Target, a CoA-binding domain-containing protein: MSEAPRINATDEEIERLLKEAKVVAVVGVSRDPTKASHIVAQYLRQHYRTYFVNPNADEIMGEKCYPSLKALPEVPDIVDVFRPPNAVPPVVDDAIEVGAKAVWLQLGIVNDAAAQKARDAGLTVVQDRCLMVEHQRLRSAGKL

Starting binder, a nanobody (VHH): EVQLVESGGGLVQAGGSLRLSCVASGISLYNRVVAWYRQPPGNERDWVATIYFNVTLYADSVKGRFTVSRDNAKNTLYLQMNSLEPEDTATYYCWDDEKEIWGQGTLVTVSS

Co-folded model of the target and the binder:
Amino acid sequence: MSEAPRINATDEEIERLLKEAKVVAVVGVSRDPTKASHIVAQYLRQHYRTYFVNPNADEIMGEKCYPSLKALPEVPDIVDVFRPPNAVPPVVDDAIEVGAKAVWLQLGIVNDAAAQKARDAGLTVVQDRCLMVEHQRLRSAGKL
Amino acid sequence: EVQLVESGGGLVQAGGSLRLSCVASGISLYNRVVAWYRQPPGNERDWVATIYFNVTLYADSVKGRFTVSRDNAKNTLYLQMNSLEPEDTATYYCWDDEKEIWGQGTLVTVSS
Repeated sequence: MSEAPRINATDEEIERLLKEAKVVAVVGVSRDPTKASHIVAQYLRQHYRTYFVNPNADEIMGEKCYPSLKALPEVPDIVDVFRPPNAVPPVVDDAIEVGAKAVWLQLGIVNDAAAQKARDAGLTVVQDRCLMVEHQRLRSAGKL
Repeated sequence: EVQLVESGGGLVQAGGSLRLSCVASGISLYNRVVAWYRQPPGNERDWVATIYFNVTLYADSVKGRFTVSRDNAKNTLYLQMNSLEPEDTATYYCWDDEKEIWGQGTLVTVSS
């Protein structure tokens, strides 16, 4: 399929995204405190209005879980994805449909075909990076 | 081959302190979720603490008394346990989420 450079936002685009975003949806959040999705979601709640998407749970960390992005009460700026690569395409499709500004595939998660689709639709795309780590780095540099 | 090896357990008086170590081989501990669990005698394993990059989480029962940390150069996870109580008596296990593996455990006994 596609060769060459992985589809990914620049550091400058990431900085702008994290400065301007107000609403984050975490897709694939877990109630298990030893999962990255739990840890990152807990961090993001401290900095953004954060929604949890998990059709297999009613509540996590005392917060309502929504069955899908389409069920959210507002459009997220960032869709933060903790799903295996083969489950990414339908999440990207939903993110485009609801009008999200960005799709962020967390560390270890890459799907260049889905990323290209999101980019073609005008979304900012980040792959294989941890949103929490990038946010912390920018905070420590005085940029957030 | 991925291995996690716990050490540092022993007998300690209530109110005392103990530092557990978990040395990893075959993986780097930095960019993965690693955790401490404990199994009190006759009970199931309970979660104790988690570290992912520089973020830590703690079970309510140990918050303020236990500190999880990581030394990346030594590829070692630590659990500093202060103000120990008899209820902290357990075998302590290191856990790696990505590989879903446990260490062999190290026994901590807190005497009255």

The site comprised helical target residues (Ala36, His38, Ile39, Val40, Gln42, Met132, Val133, Gln136) and loop residues (Asp32 to Lys35, Leu107, Cys130). Both chains are numbered sequentially, without an antibody scheme. All structures and effects on binding were computed estimates, and none was measured. Each mutant was compared with its parent, the best binder up to that point.

Compared with the parent, the binder carrying isoleucine in place of Val33 in CDR1 showed a predicted loss of affinity. Neither it nor the starting binder could be placed reliably on the target, so no contacts explained the cost of the extra carbon.

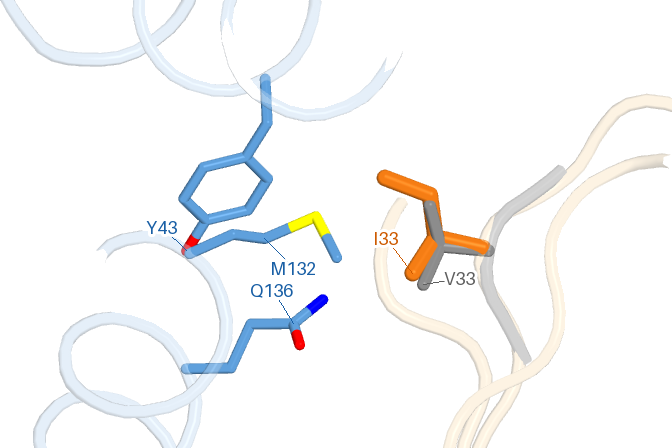
Isoleucine (orange) in place of Val33 (gray), with target Tyr43, Met132 and Gln136 (blue) and the old binder laid onto the new pose. Throughout, dashed lines are the polar contacts of just the one model drawn; the text goes by what most predictions agree on, which may be fewer bonds.

Leucine in place of Thr50 in CDR2 was expected to weaken binding. It traded a hydroxyl for hydrophobic bulk, and the pose stayed uncertain.

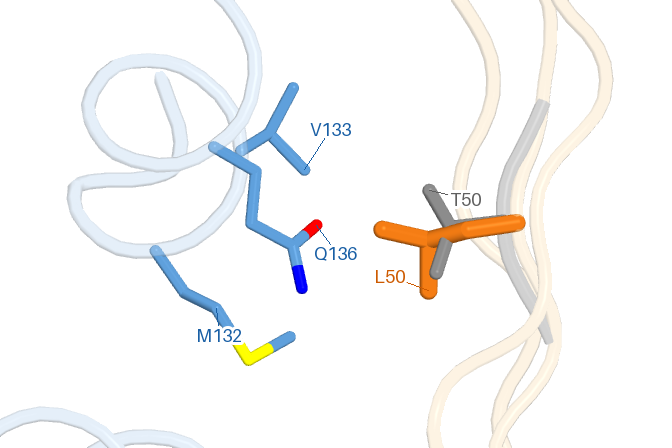
Leucine in place of Thr50, with target Met132, Val133 and Gln136 and the old binder laid onto the new pose.

With arginine in place of Thr50, predicted affinity worsened. A long, charged side chain also left the pose unsettled, and both results hinted that this position preferred something small.

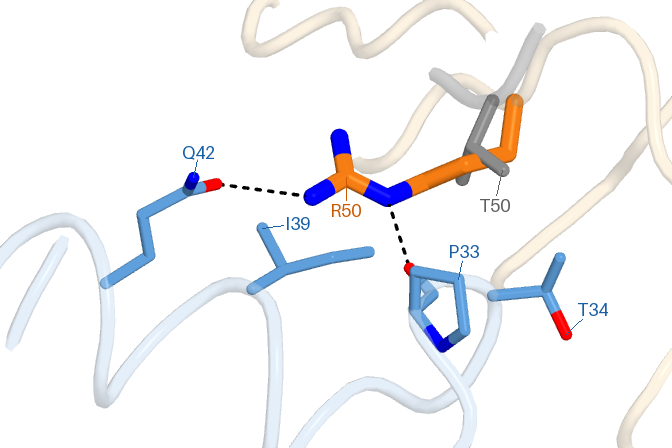
Arginine in place of Thr50, with target Pro33, Thr34, Ile39 and Gln42.

When glutamine was put in place of Leu57 in CDR2, predicted binding stayed about flat. The polar swap produced no dependable pose, and the starting binder remained the parent.

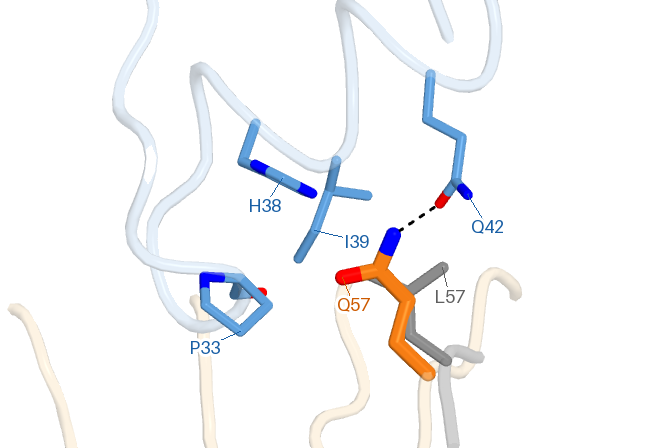
Glutamine in place of Leu57, with target Pro33, His38, Ile39 and Gln42.

The sequence containing tryptophan in place of Thr50, isoleucine in place of Phe53 and arginine in place of Asn54 was modelled to bind more loosely. Without a trustworthy pose, the three CDR2 mutations could not be told apart.

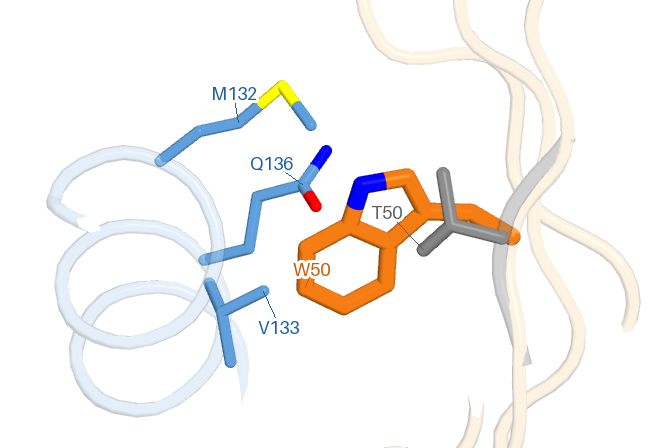
Tryptophan in place of Thr50, with target Met132, Val133 and Gln136 and the old binder laid onto the new pose.

Against the target, the mutant with glycine in place of Val33 was predicted to perform worse than the parent. The pose was again unresolved, but valine had now beaten both a larger and a smaller residue, suggesting that size mattered here.

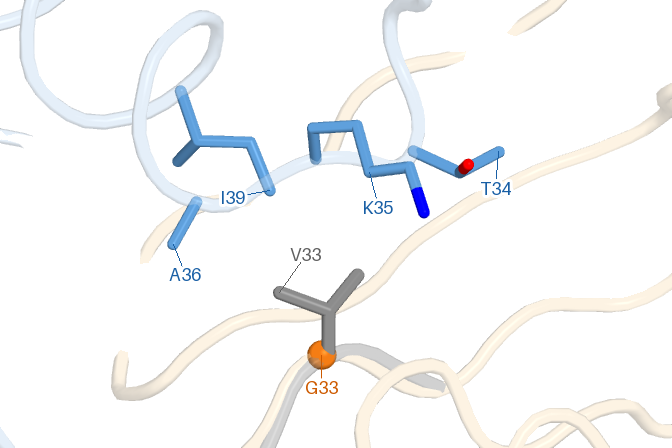
Glycine in place of Val33, with target Thr34, Lys35, Ala36 and Ile39.

Relative to the parent, the binder carrying asparagine in place of Tyr52 in CDR2 lost predicted affinity. Removing the ring may have cost useful nonpolar surface, though no reliable complex was available to show it.

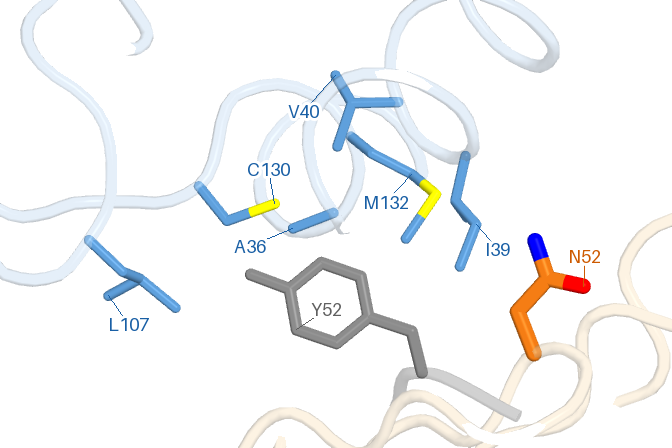
Asparagine in place of Tyr52, with target Ala36, Ile39, Val40, Leu107, Cys130 and Met132.

Histidine in place of Arg32 in CDR1 was expected to improve binding, and this mutant became the parent. The binder now took up a defined pose, although His32 made no lasting contact with the target. The shorter, mostly neutral side chain presumably acted indirectly, perhaps through the shape of the loop.

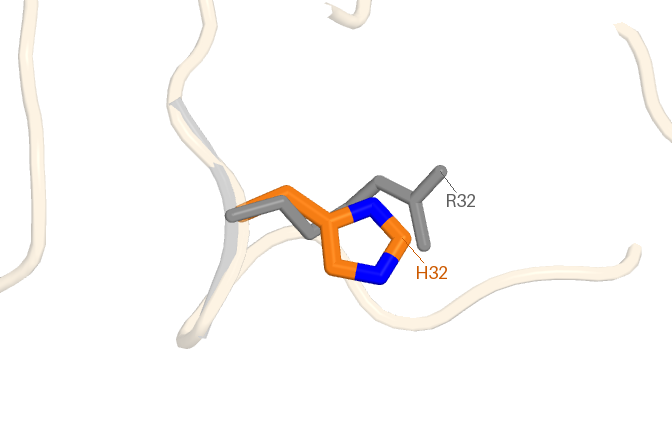
Histidine in place of Arg32, with no target residue near enough to draw.

With leucine in place of Val33, alanine in place of Thr50 and isoleucine in place of Leu57, predicted affinity worsened sharply. In the parent, Val33 had nestled against target Thr34, Ala36 and Ile39, Thr50 had hydrogen-bonded to the backbone of target Pro33, and Leu57 had rested on target Ile39. The mutant lost that defined pose. Crowding at position 33 and the missing hydroxyl at 50 were both plausible causes, though neither was isolated.

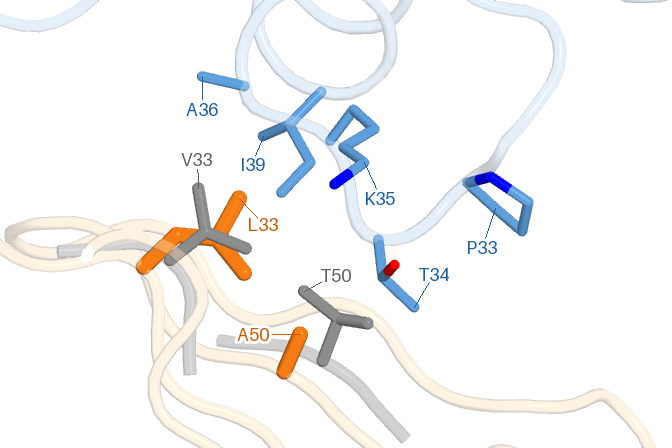
Leucine in place of Val33 and alanine in place of Thr50, with target Pro33, Thr34, Lys35, Ala36 and Ile39.

When lysine was put in place of Glu100 in CDR3, predicted binding rose greatly, and the mutation was carried forward. Glu100 had made no consistent contact, whereas Lys100 lay near target Lys35. Like charges ordinarily repel, so the contacts did not explain the gain.

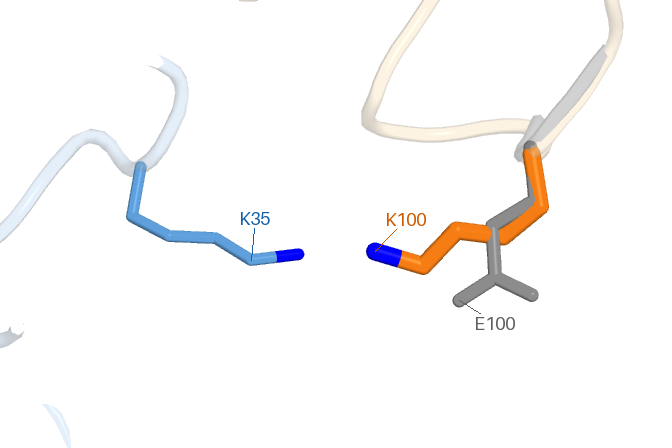
Lysine in place of Glu100, with target Lys35.

The sequence containing histidine in place of Ala35 (CDR1), leucine in place of Phe53 and serine in place of Asp97 (CDR3) was modelled to bind far more loosely. His35 pressed on target Thr34, which alanine had only grazed, but binder Val33 and Tyr37 lost contact with that threonine and binder Trp47 left target Pro33. Leu53 kept the phenylalanine's contacts with target Leu107 and Val133 while exchanging Met132 for Cys130. Ser97 hydrogen-bonded to the backbone of target Thr34, giving up the aspartate's packing and salt bridge with target Lys35. Any of these changes could have contributed.

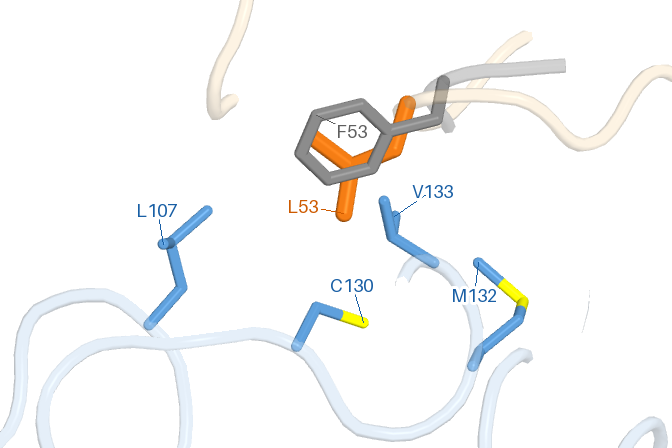
Leucine in place of Phe53, with target Leu107, Cys130, Met132 and Val133.

The mutant with threonine in place of Ser28 and leucine in place of Val34 (both CDR1), plus leucine in place of Tyr58 (CDR2), was predicted to outperform the parent and replaced it. None of these positions held a stable target contact before or after. Binder Ala35, however, now sat firmly against target Thr34, suggesting that the mutations together had adjusted the fit.

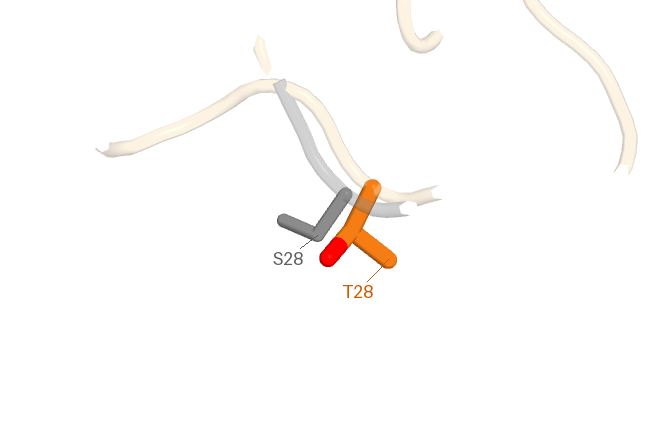
Threonine in place of Ser28, with no target residue near enough to draw.

Compared with the parent, the binder carrying leucine in place of Tyr52, asparagine in place of Phe53 and tryptophan in place of Leu57 showed a large predicted loss of affinity. Tyr52 had covered target Ala36, Ile39, Val40 and Met132, Phe53 had covered target Leu107, Met132 and Val133, and Leu57 had leaned on target Ile39 and Gln42. No reliable pose survived. Taking both rings off this hydrophobic patch was a likely cause, although the bulky tryptophan may also have interfered.

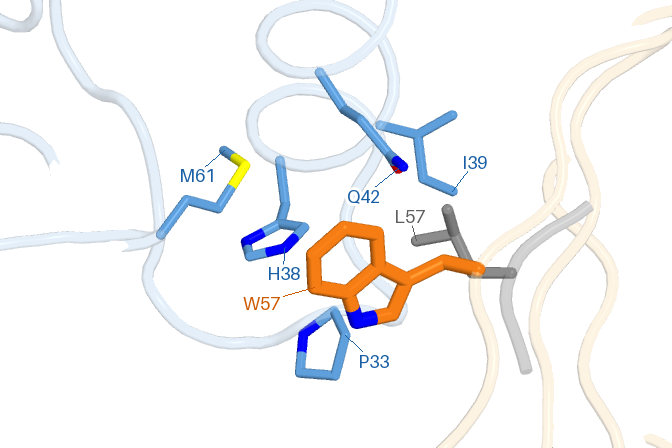
Tryptophan in place of Leu57, with target Pro33, His38, Ile39, Gln42 and Met61.

Threonine in place of Asn54, asparagine in place of Leu57 and serine in place of Asp97 were together expected to weaken binding greatly. Thr54 preserved the hydrogen bond to target Gln136. Asn57 hydrogen-bonded to target Gln42 but gave up leucine's packing against Ile39 and Gln42. Ser97 again traded the salt bridge to target Lys35 for a bond to the Thr34 backbone, and binder Lys100 no longer lay near that lysine. Both mutants with Ser97 had fared far worse, which cast suspicion on the lost salt bridge, but it was never tested alone.

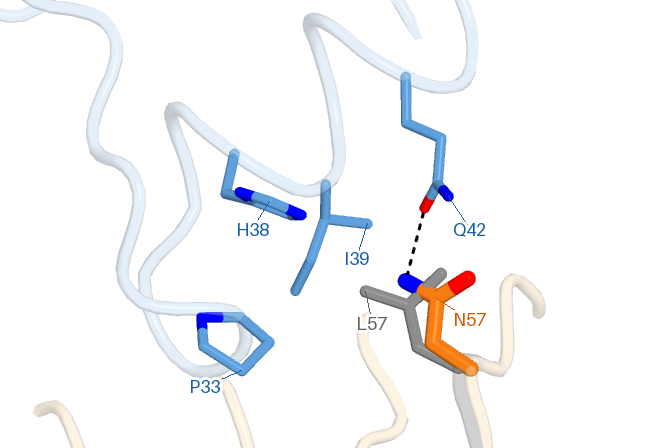
Asparagine in place of Leu57, with target Pro33, His38, Ile39 and Gln42.

With aspartate in place of Asn31 in CDR1, predicted affinity was roughly maintained, and the parent was kept. The two similarly shaped residues both touched target Leu107, so the added charge apparently mattered little.

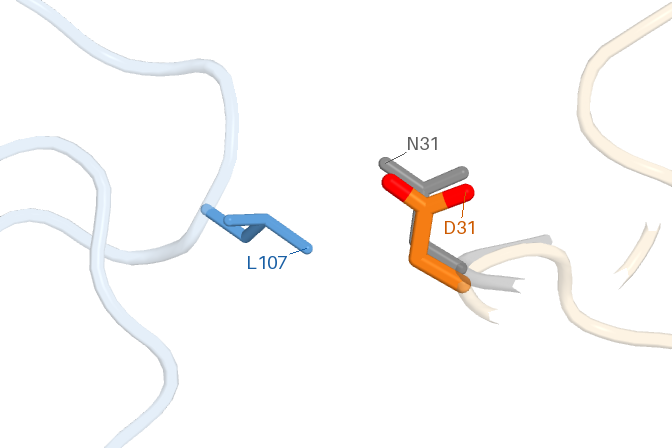
Aspartate in place of Asn31, with target Leu107.

When threonine was put in place of Val55 in CDR2, predicted binding stayed about level, and the parent was again kept. Threonine, shaped much like valine, still lay against target Ile39 and Met132 and added a hydrogen bond to target Gln136. Binder Asn54 lost its own bond to that glutamine, and binder Asn31 left target Leu107, so the changes may have cancelled out.

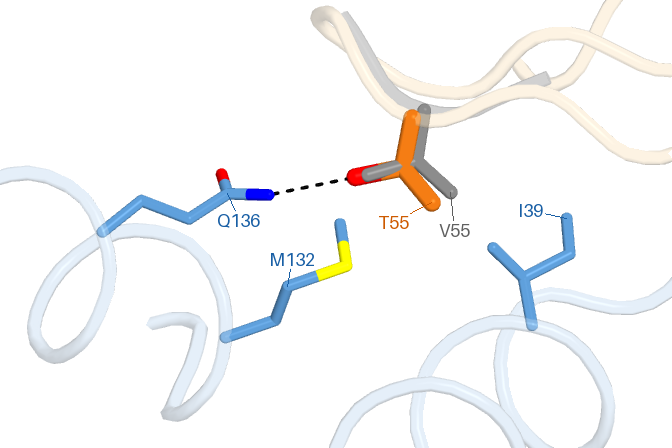
Threonine in place of Val55, with target Ile39, Met132 and Gln136.

The best design carried Thr28, His32, Leu34, Leu58 and Lys100, had a confidently modelled interface, and was predicted to bind far better than the start: EVQLVESGGGLVQAGGSLRLSCVASGITLYNHVLAWYRQPPGNERDWVATIYFNVTLLADSVKGRFTVSRDNAKNTLYLQMNSLEPEDTATYYCWDDEKKIWGQGTLVTVSS

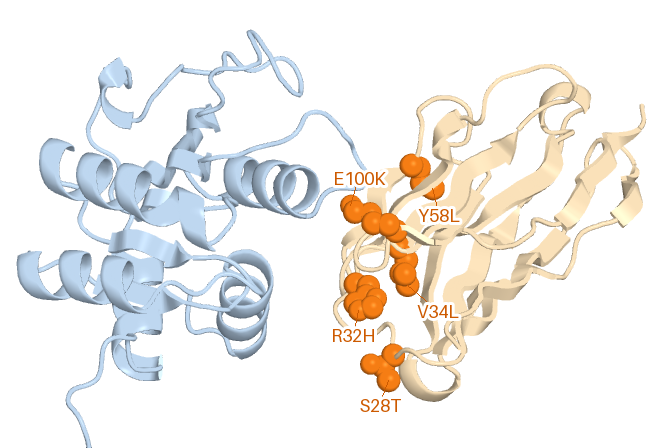
The final complex, with the target pale blue, the binder pale orange and the side chains that differ from the start as orange spheres.

Overall, the predictions favored a hydrophobic CDR2, with aromatic Tyr52 and Phe53, flanked by Val55 and Leu57, covering the target patch around Ile39, Leu107, Met132 and Val133. At the target's Pro33 to Lys35 loop, they favored a compact Val33, a small hydrogen-bonding Thr50 and probably an acidic Asp97 opposite the lysine. Binder Ala35 and the framework residues Tyr37 and Trp47 completed that contact. Target Gln136 accepted a hydrogen-bonding partner at either binder position 54 or 55, and position 31 tolerated an acid.

The models argued against resizing Val33, enlarging Thr50 or removing the Tyr52 ring, and, from combined mutations only, against replacing Phe53 or Asp97. The predicted gains came from keeping the contact residues and changing positions around them: histidine at 32, lysine at 100, and Thr28, Leu34 and Leu58 as a set.